The target is a DUF4258 domain-containing protein from bacteria, and the sequence may be one domain of it: MINKYRQHAIKRMFERGITEFDIDLALSNGRVIEDYPNDYPLPSCLWLGYIGSRPIHIVFSDNHSFGERIIITVYEPNPTQWSEGFTTRVTS
The binder is a 123-residue nanobody, numbered sequentially along the chain, and it starts as: QVQLVESGGGLVQAGGSLRLSCAASGFTFDDYIEGWYRQAPGKEREFVAAIDTVEGETYYADSVKGRFTISRDNAKNTVYLQMNSLKPEDTAVYYCAVSTYEGGITSFYTAYWGQGTQVTVSS

Backbone model:
Amino acid sequence: MINKYRQHAIKRMFERGITEFDIDLALSNGRVIEDYPNDYPLPSCLWLGYIGSRPIHIVFSDNHSFGERIIITVYEPNPTQWSEGFTTRVTS
Amino acid sequence: QVQLVESGGGLVQAGGSLRLSCAASGFTFDDYIEGWYRQAPGKEREFVAAIDTVEGETYYADSVKGRFTISRDNAKNTVYLQMNSLKPEDTAVYYCAVSTYEGGITSFYTAYWGQGTQVTVSS
């Protein structure tokens, strides 16, 4: 599986000092916490992973036909918006 | 506060055309997706078309490909949906939406929604 990055994701990674190596690390130590099966052009999901102790959310789509993972966005979850160890959205 | 104002809905005969507009304001994020969703009576809201502001990529549901065209006027911060060859099954309330990528590209998990505009296609 080869990571491909959308321009938005690259921008967020640059702003937050997150490298492609950090993304690989976060994807190696985490899990999917939400699924978006109706997303276009491909189904996507939200992943919770870690860079050391730093929690990172990654939104990605897997294109299994081409062995590619499309990284849509990356962010550090805000505890005012996420609870239960950054796995659950705080609904209004 | 995010504001999305739709216009251009109405009644049209099958085979006709309509152009929907959505003026967006009240947000400071610069990377987002604008799009259109629709909901017919008794059905779930479904994706129609979207355009992203970073790469300019457009997305269409299979049911509207070739008939609908989404475009954006950056100067007016307005998104248009040109709907041609309309069918009775296109009858729905059409919602403008703005989403940040945090809930996927075209999903509604993190979208801001307008109030909707009715499109009715008579046979």

The site combines a helix, neighboring strands and the loops beside them. The helix contributes the target's Gln7, His8, Lys11, Arg12 and Glu15. The strands contribute Glu34, Tyr36, Ser44, Val59, Ile72, Thr73 and Tyr75, and the loops Arg6, Asn38, Asp39, Tyr40, Pro41 and Arg89. Arg6, Lys11 and Arg12 make much of one side basic, while Asp39 and Tyr40 offer hydrogen-bonding partners. In the starting model, acidic residues in the binder's CDR1 and CDR2 face the basic side, and CDR3 reaches across the strands to the Asp39 loop. Structures and effects alike are computed, each effect by comparing how a prediction model rates the interface before and after a change; nothing here is measured.

The first variant puts methionine in place of Ile105, a CDR3 residue that packs against the target's Arg6 and Ile72 while its backbone hydrogen-bonds to Asp39. This binder is predicted to bind more strongly than the starting design, and it becomes the baseline. Met105 keeps all of those contacts, so they don't explain the gain. Methionine's longer, more flexible chain may simply fill the same space better.

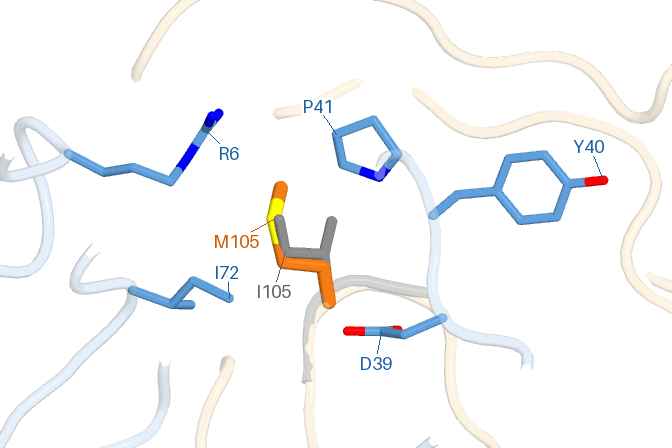
Methionine in place of the binder's Ile105, orange over gray, with the target's Arg6, Asp39, Tyr40, Pro41 and Ile72 in blue. Throughout, dashed lines are the polar contacts of just the one model drawn; the text follows the consensus of the predictions, so the two can differ.

The next variant places phenylalanine at both Tyr109 and Thr110, near the end of CDR3. Tyr109 packs on the target's Tyr36, and Thr110 only grazes Arg89. Set against the baseline, this substitution pair is predicted to underperform by a wide margin, so the baseline stands. Phe109 still packs on Tyr36 and Phe110 now packs on Arg89, so contact is not what is missing. Both substitutions remove a hydroxyl, and the added greasy surface may suit this polar edge poorly.

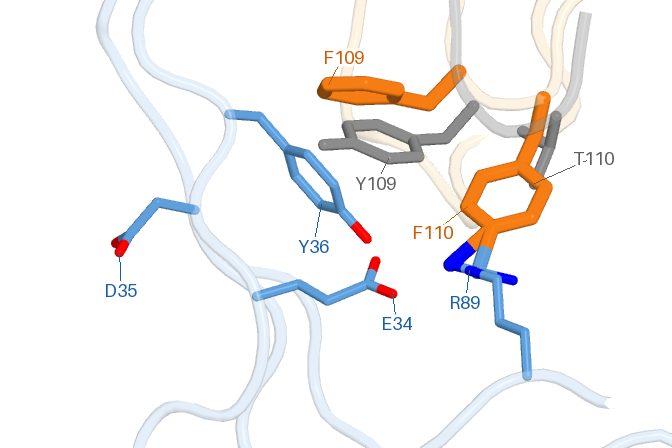
Phenylalanine in place of Tyr109 and Thr110, near the target's Glu34, Asp35, Tyr36 and Arg89.

Another pair changes two separate loops: glutamate in place of Asp52 in CDR2, which forms a salt bridge with the target's Arg6, and lysine in place of Tyr109, which packs on Tyr36. The flag on this pair is a possible affinity gain, a plain one by prediction, and both substitutions carry forward into the baseline. Glu52 keeps the salt bridge. Lys109 packs on both Tyr36 and Arg89, and the neighboring Thr110 gains a hydrogen bond to Arg89. Lysine's long chain plausibly explains the wider reach at 109, but the pair doesn't show which substitution matters more.

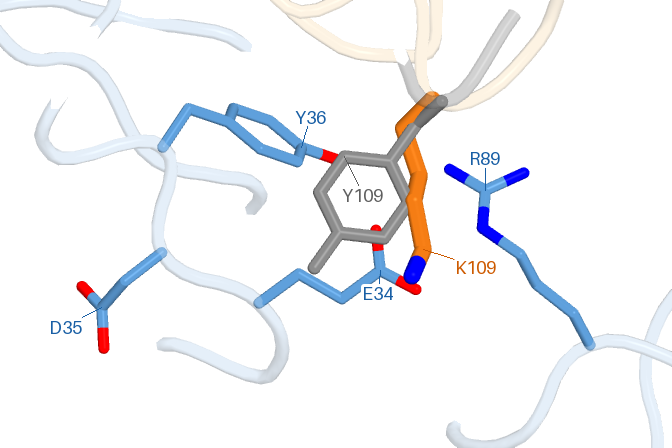
Lysine in place of Tyr109, near the target's Glu34, Asp35, Tyr36 and Arg89.

The following variant has threonine in place of Asp31 in CDR1, which hydrogen-bonds to and packs on the target's His8, and serine in place of Lys109, which packs on Tyr36 and Arg89. With both in place, the target is predicted to be engaged far worse than by the baseline, which is kept. Thr31 holds on to His8 and adds a hydrogen bond to Arg12. Ser109 hardly reaches Tyr36 or Arg89, and Thr110 loses its bond to Arg89. The short serine is the likelier culprit, though the pair doesn't prove it.

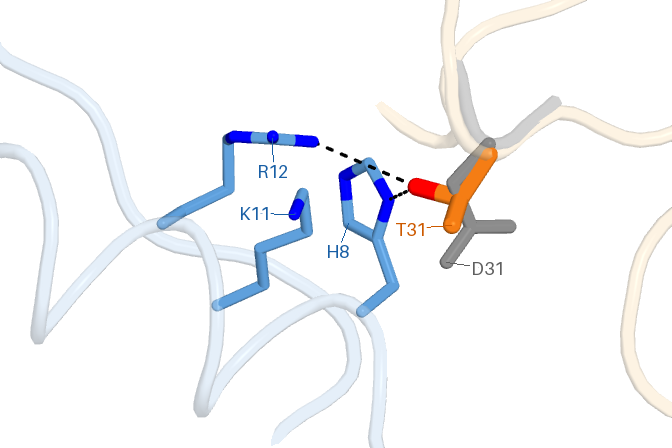
Threonine in place of Asp31, near the target's His8, Lys11 and Arg12.

Next come proline in place of Ser107 and serine in place of Thr110. Ser107 packs on the target's Tyr36 and hydrogen-bonds to Asp39 through both backbone and side chain; Thr110 hydrogen-bonds to Arg89. This binder is predicted to bind more weakly than the baseline, which stays as it is. Pro107 only skims Asp39, Ser110 has no steady partner, and Lys109 loses its packing. Proline is rigid and has no hydroxyl, which may account for part of the loss at Asp39.

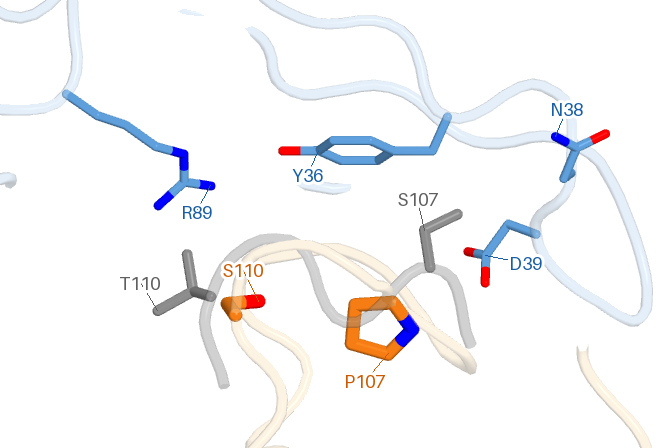
Proline in place of Ser107 and serine in place of Thr110, near the target's Tyr36, Asn38, Asp39 and Arg89.

In another variant, serine stands in place of Asp30 and isoleucine in place of Thr110. Asp30, in CDR1, forms salt bridges with the target's Lys11 and Arg12, although Glu15 puts a like charge close by. Thr110 again bonds to Arg89. Measured against the baseline, the set is predicted to fall far short, and it is dropped. Ser30 has no steady contact, while Ile110 packs on Arg89 without the hydrogen bond. Losing a negative charge opposite two basic residues is a reasonable explanation, but isoleucine may contribute.

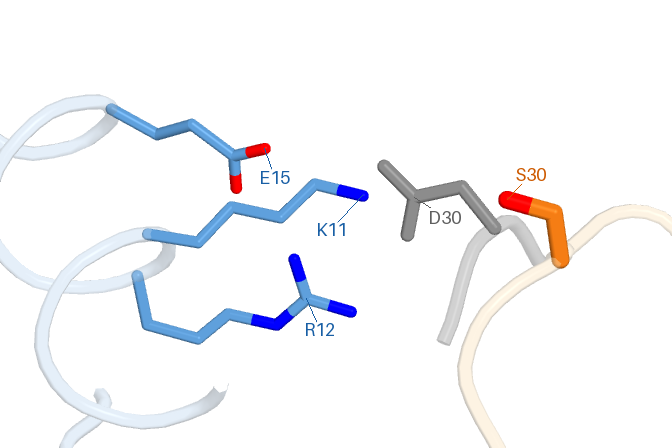
Serine in place of Asp30, near the target's Lys11, Arg12 and Glu15.

Serine then replaces both Asp31, which bonds to and packs on the target's His8, and Thr110, which bonds to Arg89. The flag here is a possible no-op: predicted affinity is about the same, and the baseline is unchanged. Both serines keep the hydrogen bonds of the residues they replace, and Ser31 still packs on His8. Small polar side chains seem to be enough at these two positions, at least together.

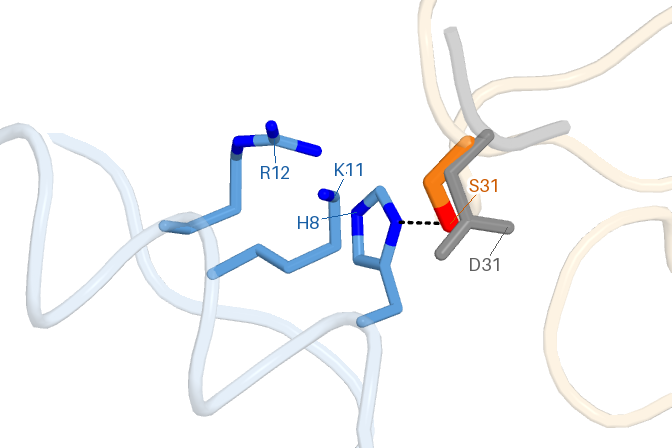
Serine in place of Asp31, near the target's His8, Lys11 and Arg12.

The next pair is serine in place of Glu102, which packs on the target's Tyr75, and asparagine in place of Lys109, which packs on Tyr36 and Arg89. With these in place, the target is predicted to be engaged far worse than by the baseline, which remains. Ser102 still packs on Tyr75, but Asn109 reaches only Tyr36, and Thr110 loses its bond to Arg89. Asparagine's shorter, uncharged side chain may be part of the cause; the pair leaves the blame shared.

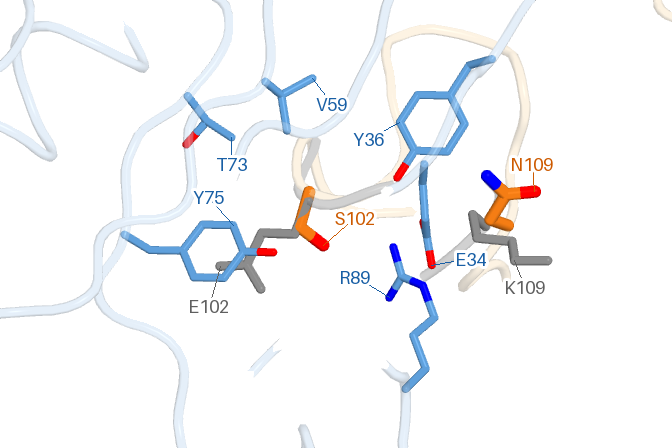
Serine in place of Glu102 and asparagine in place of Lys109, near the target's Tyr36, Tyr75 and Arg89.

Another variant has glutamine in place of Thr106 and arginine in place of Lys109. Thr106 hydrogen-bonds to the target's Asp39 through its backbone and to the backbone of Tyr40 through its side chain, and it packs on Tyr40. Lys109 has its usual contacts with Tyr36 and Arg89. This binder is predicted to bind much more weakly than the baseline, which stays. The modelled pose is too uncertain for its contacts to be read. Glutamine's extra bulk may disturb the closely engaged 106 position, but arginine can't be ruled out.

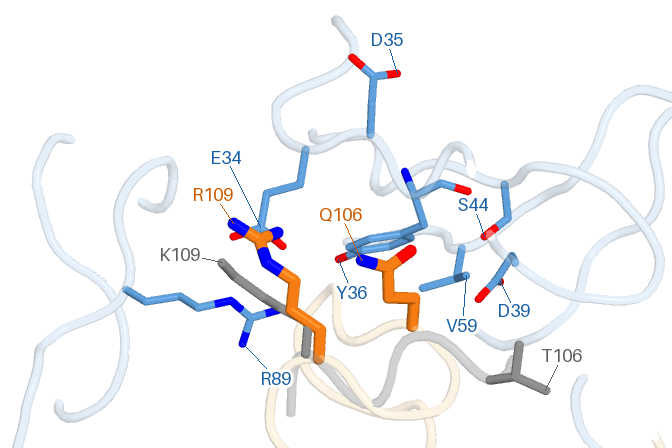
Glutamine in place of Thr106 and arginine in place of Lys109, laid onto the earlier design's pose near the target's Tyr36, Asp39 and Arg89.

A single substitution follows: tryptophan in place of Tyr59, a CDR2 residue that packs on the target's Tyr40 and Pro41. Standing against the baseline, it is predicted to underperform, and it is not kept. Trp59 packs on the same two residues, and Asp31 gains a salt bridge with Lys11. However, Ser107 loses its side-chain bond to Asp39, and Thr110 its bond to Arg89. The larger ring system may push the binder slightly out of place.

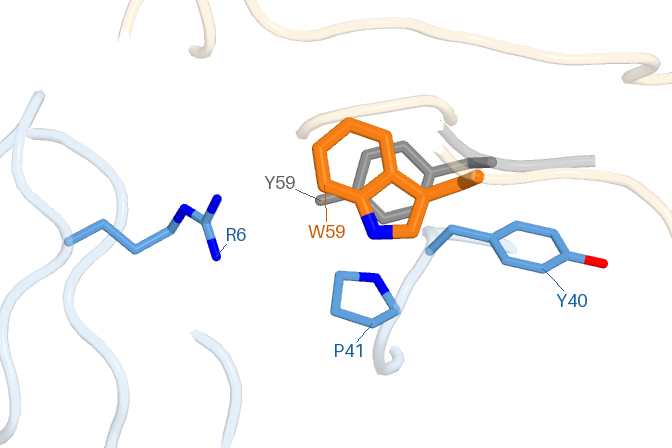
Tryptophan in place of Tyr59, near the target's Arg6, Tyr40 and Pro41.

The next variant combines leucine in place of Tyr101 with glycine in place of Ser107. Tyr101, in CDR3, packs on the target's His8, Ile72 and Thr73; Ser107 packs on Tyr36 and bonds to Asp39. The flag is a possible affinity loss, a large one by prediction, and the baseline holds. The model settles on no dependable pose, so there are no new contacts to interpret. The pair removes an aromatic ring and a hydroxyl, and either could matter.

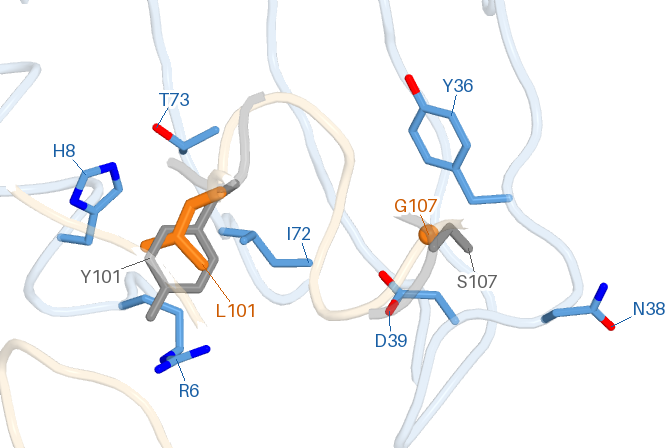
Leucine in place of Tyr101 and glycine in place of Ser107, near the target's His8, Tyr36, Asp39, Ile72 and Thr73.

Tyrosine then goes in at two positions, in place of Glu55 in CDR2 and Gly104 in CDR3. Glu55 makes only light contact with the target's Arg6 and Gln7, and Gly104 sits lightly against Tyr36, Asp39, Ser44 and Val59. With both tyrosines in place, the target is predicted to be engaged far worse than by the baseline, which is retained. Again the pose can't be trusted. Glycine has no side chain, so a large ring at 104 may well clash, but Tyr55 is not cleared.

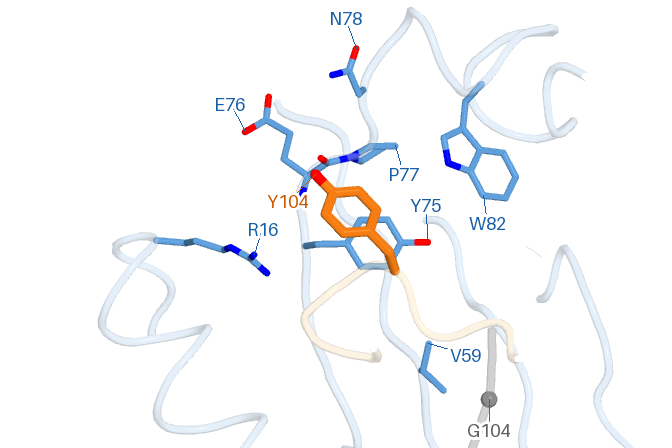
Tyrosine in place of Gly104, laid onto the earlier design's pose near the target's Val59, Tyr75, Pro77 and Trp82.

The following pair is methionine in place of the binder's own Glu34, a CDR1 residue with no steady target contact, and glycine in place of Thr110, which hydrogen-bonds to the target's Arg89. This binder is predicted to bind more strongly than the baseline, and both substitutions carry forward. Met34 still touches nothing on the target, and Gly110 barely meets Arg89. The one new contact is a backbone hydrogen bond from Thr100 to His8. The contacts don't fully explain the gain or divide it between the two.

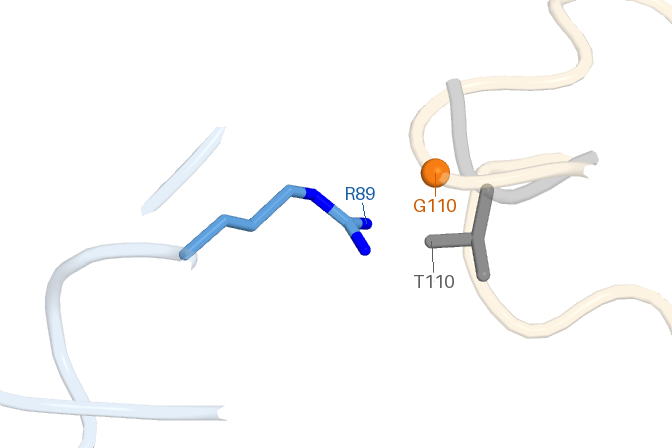
Glycine in place of Thr110, near the target's Arg89.

Arginine now replaces Tyr101, which packs on the target's His8, Ile72 and Thr73. Against the updated baseline, this substitution is predicted to underperform, and it is set aside. Arg101 keeps the packing and even adds a hydrogen bond to His8. One likely cost is a further positive charge on a side of the site that already holds Arg6, Lys11 and Arg12.

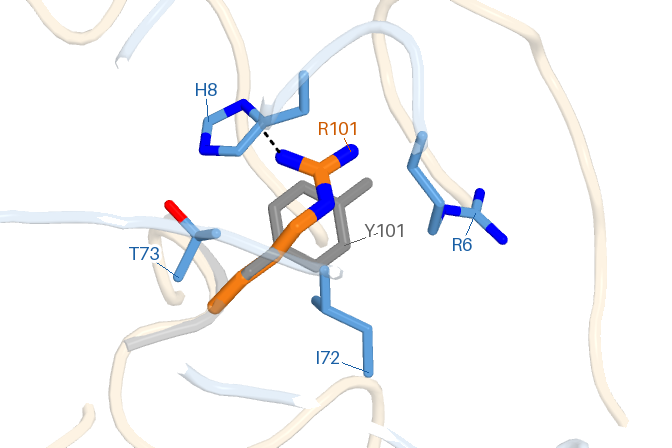
Arginine in place of Tyr101, near the target's Arg6, His8, Ile72 and Thr73.

Alanine is tried at the same position, in place of the same Tyr101 and its packing on His8, Ile72 and Thr73. The flag is a possible affinity loss, predicted to be large, and the baseline stays. The binder shifts in the model, and Ala101 makes only slight contact with Arg12. Asp30 loses its salt bridge with Arg12, although Asp31 gains one. Alanine is probably too small to fill the space the tyrosine ring occupies.

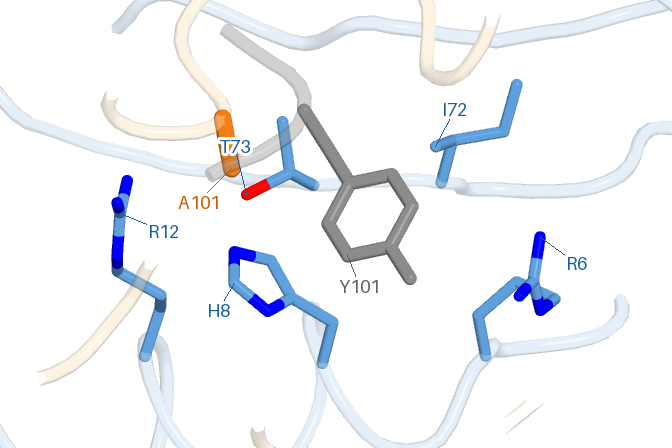
Alanine in place of Tyr101, near the target's His8, Arg12, Ile72 and Thr73.

Phenylalanine in place of Met105 tests the position changed first, where methionine packs on the target's Arg6 and Ile72 and its backbone bonds to Asp39. With phenylalanine in place, the target is predicted to be engaged far worse than by the baseline, which is unchanged. Phe105 keeps these contacts and adds packing on Pro41, but neighboring Thr106 loses its side-chain bond to Asp39. A stiff ring may fit less easily here than methionine's flexible chain.

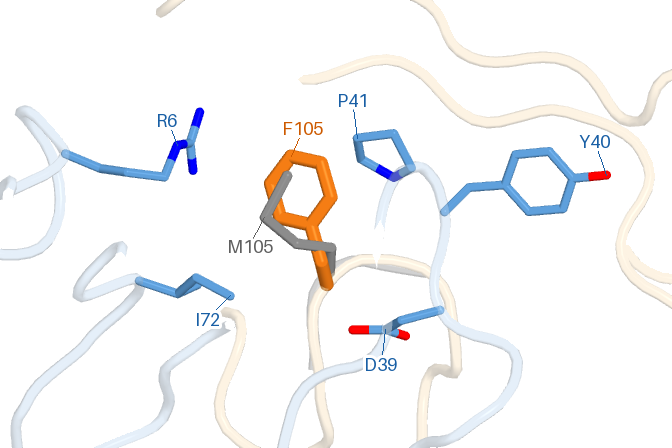
Phenylalanine in place of Met105, near the target's Arg6, Asp39, Tyr40, Pro41 and Ile72.

Tyrosine in place of Lys109 tests that position alone, where lysine packs on the target's Tyr36 and Arg89. This binder is predicted to bind more weakly than the baseline, and lysine stays. Tyr109 packs on the same two residues, so the contacts don't account for the loss. The missing positive charge is one possible reason.

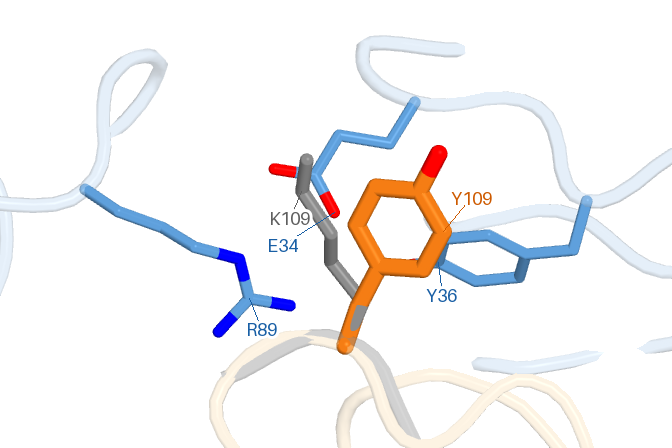
Tyrosine in place of Lys109, near the target's Glu34, Tyr36 and Arg89.

The last variant has asparagine in place of Tyr59, which packs on the target's Tyr40 and Pro41, and methionine in place of Tyr101, which packs on His8, Ile72 and Thr73. Compared with the baseline, the set is predicted to do far worse, and it is not adopted. Asn59 loses Pro41, and Met101 loses Thr73. Two aromatic rings disappear together, which fits the loss without showing which one costs more.

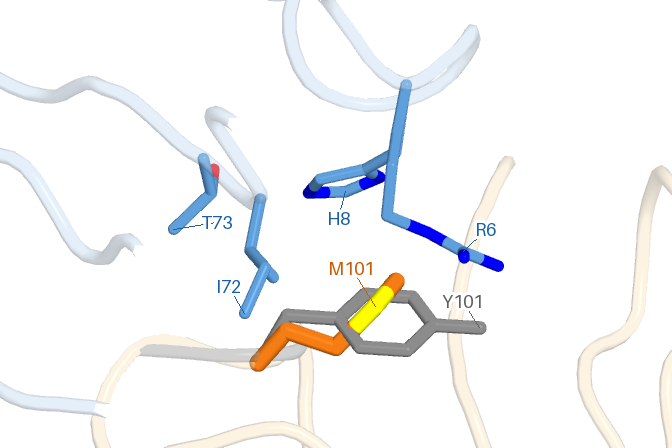
Methionine in place of Tyr101, near the target's Arg6, His8, Ile72 and Thr73.

The overall best is therefore the baseline with methionine at 34 and 105, glutamate at 52, lysine at 109 and glycine at 110, predicted to be far better than the starting design: QVQLVESGGGLVQAGGSLRLSCAASGFTFDDYIMGWYRQAPGKEREFVAAIETVEGETYYADSVKGRFTISRDNAKNTVYLQMNSLKPEDTAVYYCAVSTYEGGMTSFKGAYWGQGTQVTVSS

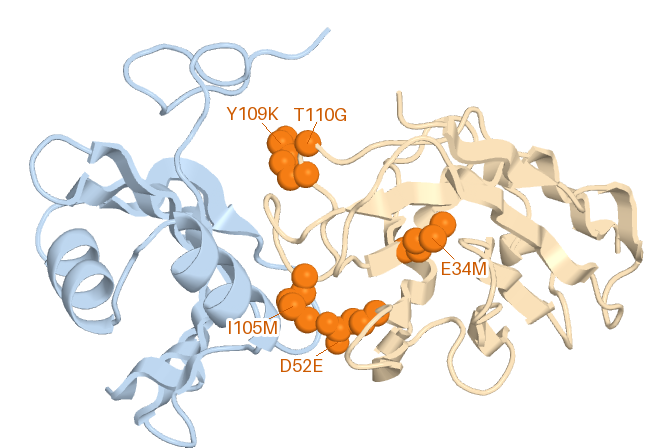
The whole final complex, target in pale blue and binder in pale orange, with the side chains that differ from the start as orange spheres.

The predictions favor a binder whose CDR3 carries the center of this interface. Position 101 wants tyrosine against the target's His8, Ile72 and Thr73: arginine and alanine each lose there alone, and leucine and methionine appear only in losing pairs. Position 105 wants a flexible hydrophobic chain, with methionine ahead of both isoleucine and phenylalanine. Threonine at 106 and serine at 107 supply the hydrogen bonds to the Asp39 and Tyr40 loop, and every variant that replaces either one does worse, though always with a second substitution present. Lysine at 109 beats tyrosine in a direct swap, and its other replacements all sit in losing pairs.

Around that center, tyrosine at 59 suits Tyr40 and Pro41 better than tryptophan does. Acidic side chains at 30 and 52 match the basic Arg6, Lys11 and Arg12, although neither position is tested alone. Position 31 looks more forgiving, since serine there, paired with serine at 110, costs nothing in the prediction. Position 110 seems to prefer something small: glycine is part of a gain, while phenylalanine and isoleucine appear only in large losses. The main things to avoid are shrinking the ring at 101, putting a stiff ring at 105 and, more tentatively, adding bulk at 104. Keeping a contact is not enough by itself, because several losing variants keep nearly all of theirs.